Substitutions in an antibody Fv modelled against an Alicyclobacillus DUF6504 protein

A lysine on a β-strand, directly after a histidine, offers a positive charge at one side of the site considered here. The rest of the site is largely strand, including a stretch in which isoleucine and valine give way to threonine and glutamate. The target is a DUF6504 domain-containing protein from Alicyclobacillus, possibly a single domain of it, and the binder is an antibody Fv. All structures and binding effects described here are computed, and none is measured.

Target sequence: MTRLVHRPIIVTETMPDTGAPAVFIDRGHKHVVKTVLDRWIESGKWWEGERYRTVYRVMTDTLAIYELELQGGKWTLYRVYD

Starting Fv: VH: QVQLVQSGAEVKKPGASVKVSCKASGYTFTSFAISWVRQAPGQGLEWMGVIGSGGTTEYAQKLQGRVTMTTDTSTSTAYMELRSLRSDDTAVYYCARFSLKSMDVWGQGTTVTVSS VL: DIQMTQSPSSLSASVGDRVTITCRASEDVGISVSWYQQKPGKAPKLLIYAADKLQTGVPSRFSGSGSGTDFTLTISSLQPEDFATYYCQQDYRGVTFGQGTKLEIK

The prefixes H: and L: mark the heavy and light chains, and residues without a prefix belong to the target. Numbering is sequential along each chain and follows no antibody scheme. In the starting model, the heavy chain makes backbone hydrogen bonds along the strand from V11 to T14, while CDR-L3 engages G28, H29 and K30. Each variant is compared with the parent sequence, meaning the best design up to that point.

If H:T57->P/H:L100->F is introduced, predicted binding stays about the same. Proline at H:57, in CDR-H2, grazes I10 just as threonine does. In CDR-H3, phenylalanine keeps the backbone hydrogen bond from H:100 to E13 but lacks the leucine's packing against V23 and V32. The contacts do not explain why that loss goes unpenalized. The parent sequence is retained.

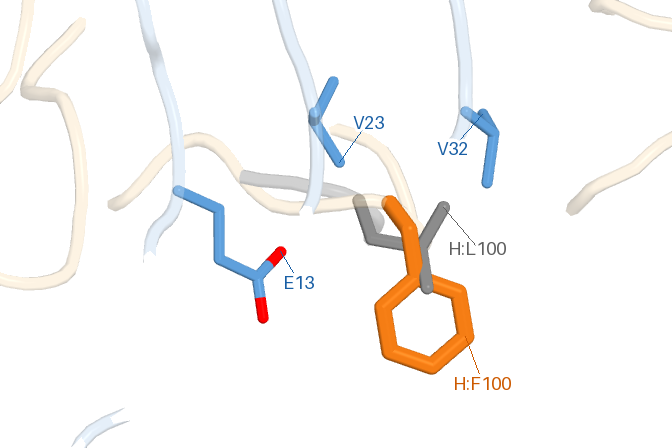
H:L100->F near E13, V23 and V32, with the old side chain gray, the new one orange and target residues blue. Throughout, dashed lines are the polar contacts of just the one model drawn; a bond that most other predictions lack is treated as absent in the text.

Introduced into this binder, H:S31->D/H:F98->I is a large setback for predicted binding. In the parent, H:S31 of CDR-H1 hydrogen-bonds to T14 through both backbone and side chain, and H:F98 of CDR-H3 rests against T12. The variant cannot be placed reliably on the target. Isoleucine may cover T12 less well than a flat ring, though the new charge at H:31 could also contribute. Neither substitution is kept.

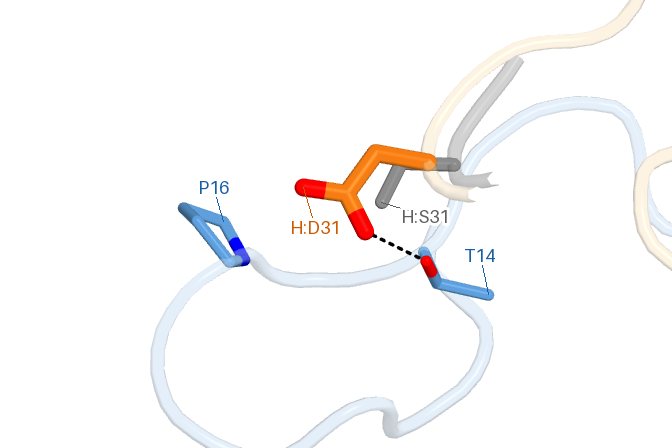
H:S31->D beside T14 and P16.

For H:L100->D/L:D91->I, predicted affinity is down, and the binding mode becomes uncertain. The pair puts a carboxylate where leucine meets the nonpolar V23 and V32, close to the acidic E13. It also removes the CDR-L3 aspartate that forms a salt bridge with K30. Either mismatch could account for the decline, and both substitutions are dropped.

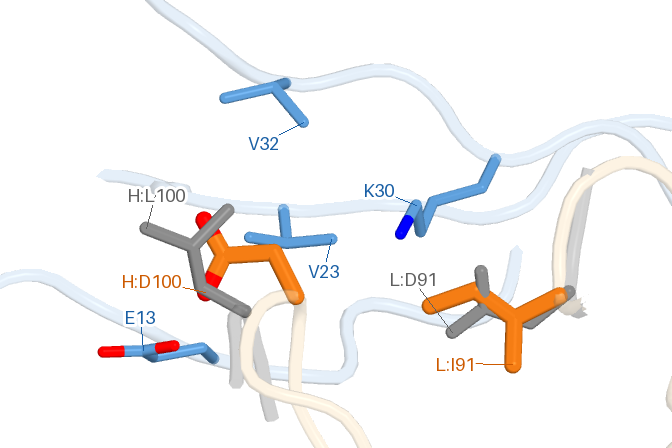
H:L100->D/L:D91->I overlaid on the parent pose, with E13, V23, K30 and V32.

The modelled interaction between the target and the H:G52->R variant suffers severely. H:G52, in CDR-H2, lies in light contact with I10 and V11, next to the backbone pairing of H:S53 with V11. No dependable complex emerges with arginine, probably because a long, charged side chain has no room so close to the strand. Glycine stays.

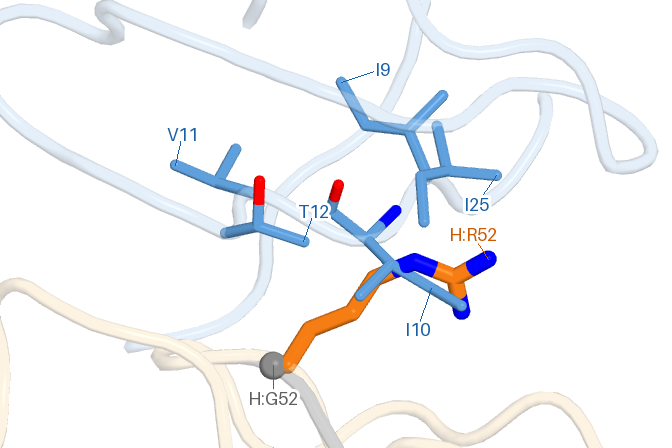
H:G52->R overlaid on the parent pose, with I9, I10, V11, T12 and I25.

Incorporating H:S31->D/H:S99->D/H:L100->M is expected to reduce affinity. The parent's H:S99 only brushes E13, and an aspartate there would bring like charges together. Methionine preserves the nonpolar character of H:100 but is more flexible than leucine, and H:31 again gains a charge beside T14. With no trustworthy model of the complex, these effects cannot be separated. The parent is unchanged.

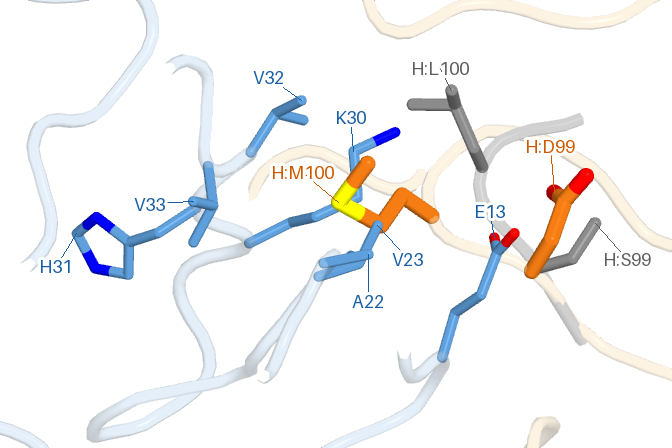
H:L100->M and H:S99->D overlaid on the parent pose, with target residues including E13, V23, K30 and V32.

Here H:A33->Q lowers predicted binding sharply. H:A33, in CDR-H1, pairs its backbone with T12 and sets its methyl group against the same residue. The glutamine variant has no well-defined pose, which suggests that a longer side chain prevents the backbones from approaching closely. Alanine is retained.

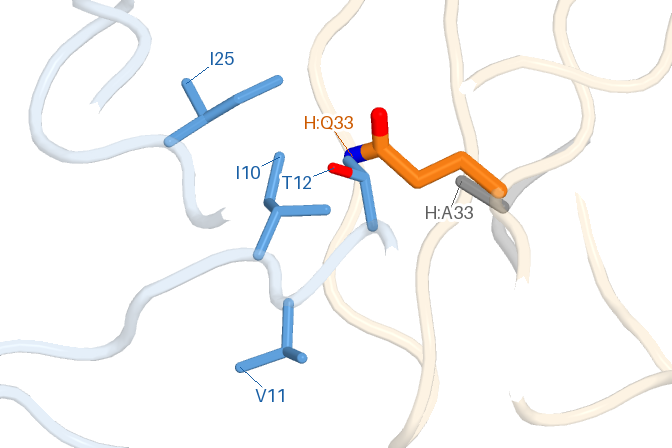
H:A33->Q overlaid on the parent pose, with I10, V11, T12 and I25.

If H:A33->Y/H:G54->M/L:Y92->I is introduced, the computed verdict is a major impairment, again without a reliable pose. Tyrosine, like glutamine, may be too large for H:33. However, the variant also replaces H:G54, whose backbone hydrogen-bonds to K74, and L:Y92, which lies against H29 and pairs its backbone with K30. The loss cannot be assigned to one position, and none of these substitutions is kept.

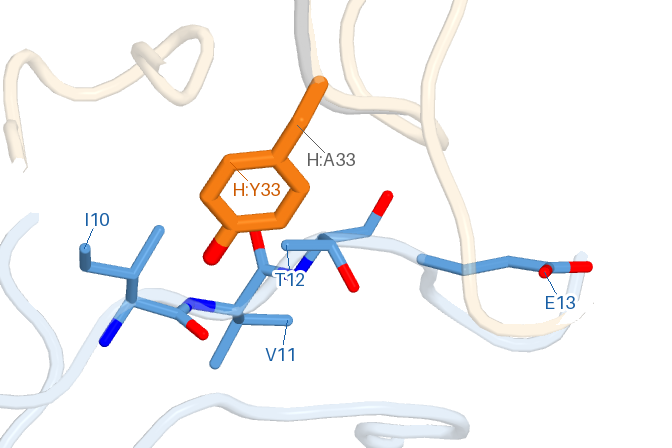
H:A33->Y overlaid on the parent pose, with I10, V11, T12 and E13.

Introduced together, L:S32->V/L:Y92->W are predicted to weaken binding greatly. L:S32, in CDR-L1, sits at the edge of contact with K30, so valine places a branched, nonpolar group near the lysine. Tryptophan keeps an aromatic ring for H29 but enlarges it. Crowding around H29 and K30 is plausible, although the complex is too uncertain to show it. The parent sequence stands.

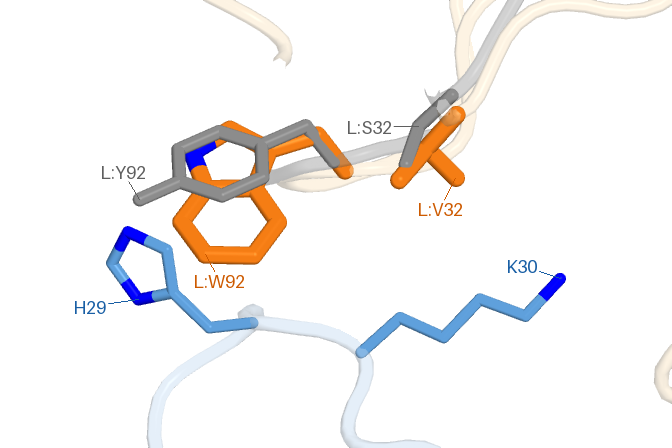
L:Y92->W and L:S32->V beside H29 and K30.

For H:S53->I, predicted affinity is up by a wide margin. Serine at this CDR-H2 position contributes a backbone hydrogen bond with V11. Isoleucine preserves that bond and also lies across V11, T12, E13 and T14. The side-chain hydrogen bond from H:S31 to T14 disappears, but the newly covered strand surface appears to more than compensate. Even polar residues such as threonine and glutamate offer carbon atoms for a hydrophobic side chain to cover. This variant becomes the parent sequence.

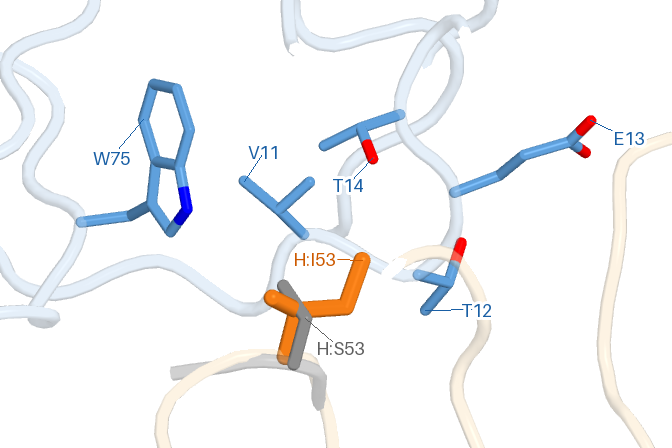
H:S53->I with V11, T12, E13, T14 and W75.

The computed interaction between the target and the H:S31->D/H:G55->E variant suffers badly. Aspartate keeps the backbone pairing at H:31 and restores a side-chain hydrogen bond to T14. In CDR-H2, however, glutamate forms no stable contact where glycine grazed K74, and the neighbouring H:G54 loses its hydrogen bond to that lysine. The loop may depend on glycine for its shape, so an acid placed near a lysine does not guarantee a salt bridge. Aspartate at H:31, never tested alone, is not cleared either. Both are discarded.

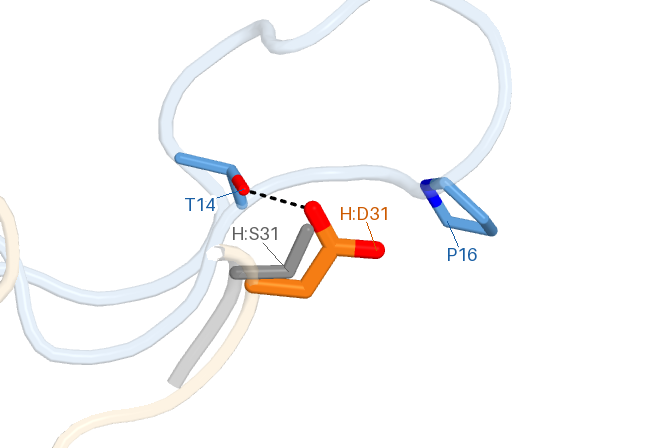
H:S31->D with T14 and P16.

Incorporating H:E58->Q/H:S99->N/L:R93->I is predicted to boost affinity. Glutamine removes a charge at H:58 while keeping light contact with I10, I25 and G28. Asparagine at H:99 meets E13 more fully than serine does. Isoleucine at L:93 lies against H29 as arginine does, but without a positive charge near K30, and L:S32 gains a hydrogen bond to that lysine. Any of these changes may contribute, and all three pass into the parent sequence.

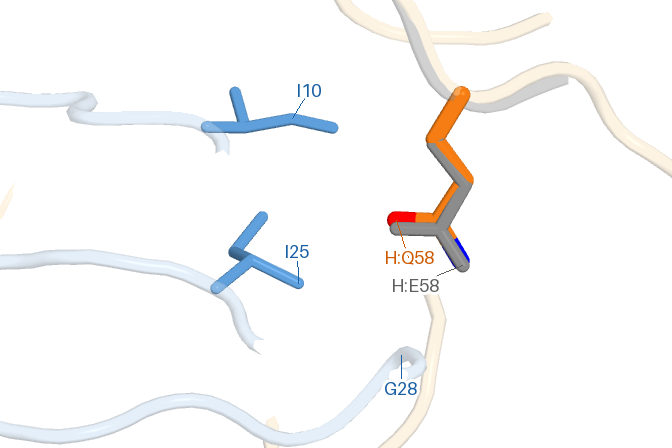
H:E58->Q near I10, I25 and G28.

Here H:F32->L/H:I53->A lowers modelled binding steeply and leaves the pose unresolved. In the parent, the ring of H:F32 in CDR-H1 lies against E13, and H:I53 covers V11, E13 and T14. Both replacements shrink the surface offered to this strand. The result fits the earlier advantage of isoleucine over serine at H:53, although the leucine may share the blame. The parent is retained.

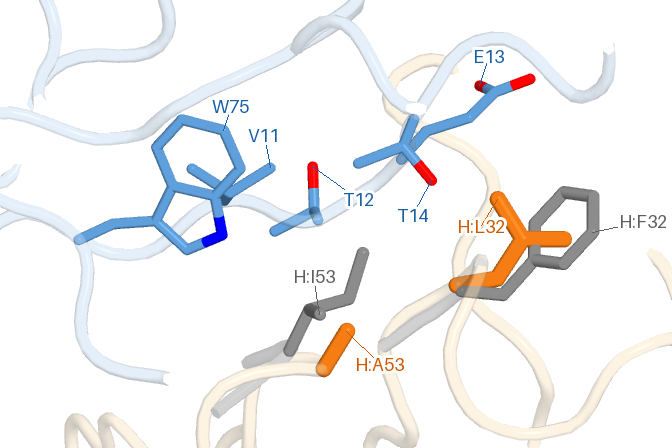
H:I53->A and H:F32->L overlaid on the parent pose, with V11, T12, E13, T14 and W75.

If H:F98->Q is introduced, predicted binding is strongly impaired. Phenylalanine sits firmly against T12, whereas glutamine only skims it. H:I53 picks up contact with T12, but this does not rescue the variant. As a lone substitution, it shows that H:98 matters in the model, probably because a broad nonpolar ring covers the threonine better than a flexible amide. Phenylalanine stays.

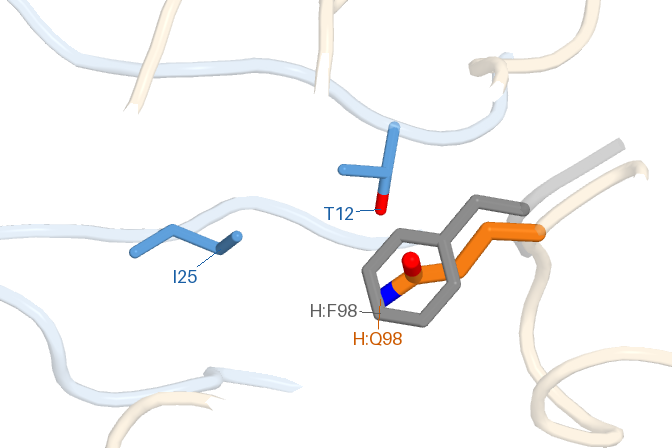
H:F98->Q with T12 and I25.

Introduced into the parent, H:T56->I/L:D91->N/L:Y92->Q is a severe setback for computed binding. Asparagine resembles L:D91 in shape but cannot form its salt bridge with K30, and glutamine removes the ring that meets H29. In CDR-H2, isoleucine enlarges the threonine that rests on I10. No credible pose is obtained, so weakened recognition of H29 and K30 is only a likely explanation. The substitutions are not carried forward.

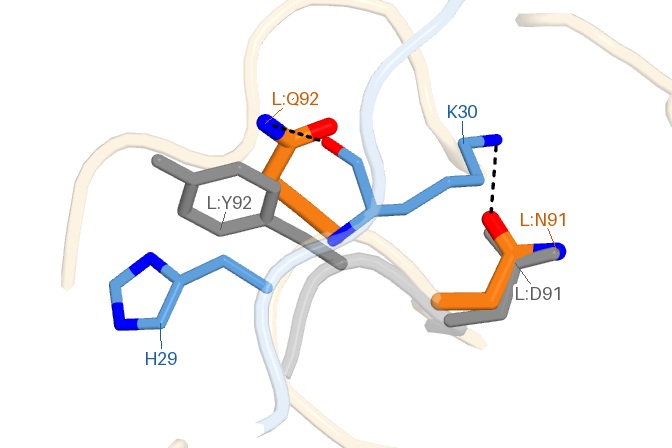
L:Y92->Q and L:D91->N beside H29 and K30.

For H:N99->G/L:Q55->E, predicted affinity is up. Glycine gives up the asparagine's packing against E13 and only grazes T12 and E13. L:55, in CDR-L2, has no persistent target contact as either glutamine or glutamate. The contacts do not explain the gain, although glycine might let CDR-H3 adopt a more comfortable shape. Both substitutions are kept.

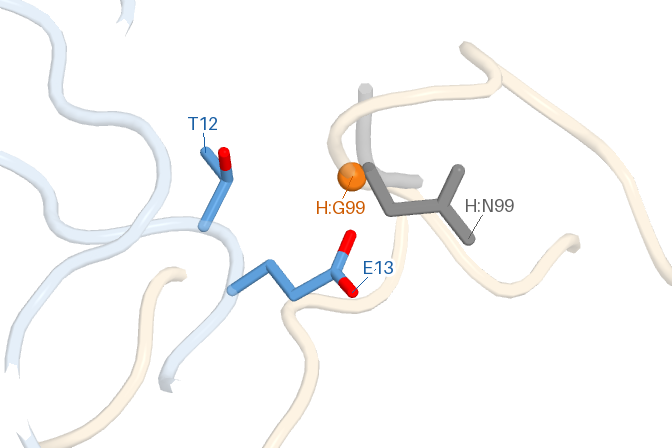
H:N99->G near T12 and E13.

The best design overall thus differs from the start by H:S53->I/H:E58->Q/H:S99->G/L:Q55->E/L:R93->I. Its predicted binding is far better, and its interface is modelled with confidence.

Final Fv: VH: QVQLVQSGAEVKKPGASVKVSCKASGYTFTSFAISWVRQAPGQGLEWMGVIGIGGTTQYAQKLQGRVTMTTDTSTSTAYMELRSLRSDDTAVYYCARFGLKSMDVWGQGTTVTVSS VL: DIQMTQSPSSLSASVGDRVTITCRASEDVGISVSWYQQKPGKAPKLLIYAADKLETGVPSRFSGSGSGTDFTLTISSLQPEDFATYYCQQDYIGVTFGQGTKLEIK

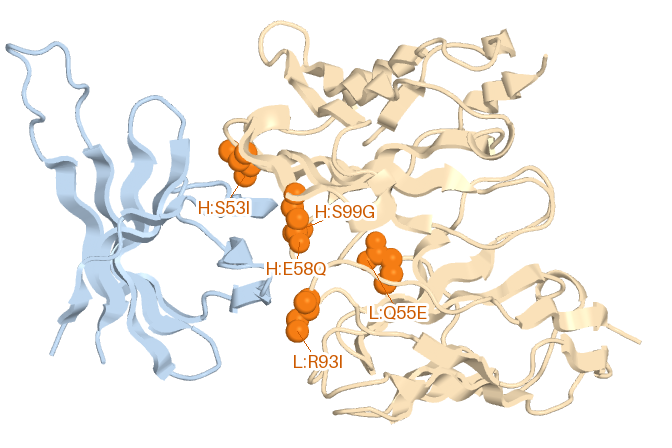
The whole final complex, with the target pale blue, the binder pale orange and side chains that differ from the start as orange spheres.

The predictions favor a binder that pairs its backbone with the strand from V11 to T14, through H:31, H:33, H:53 and H:100, and covers that strand with nonpolar side chains. Single substitutions support isoleucine at H:53, phenylalanine at H:98, and very small residues at H:33 and H:52. Combined substitutions give weaker support to phenylalanine at H:32 and to glycines at H:54 and H:55 near K74. H:100 suits a hydrophobic residue beside V23 and V32, with phenylalanine apparently tolerated.

On the light chain, the favored arrangement surrounds K30 with aspartate at L:91 and serine at L:32, and meets H29 with tyrosine at L:92 and isoleucine at L:93. The models argue against bulk at H:33 or H:52 and against a polar replacement at H:98. More tentatively, they disfavor new acids at H:31, H:55, H:99 or H:100, and the loss of the negative charge that faces K30.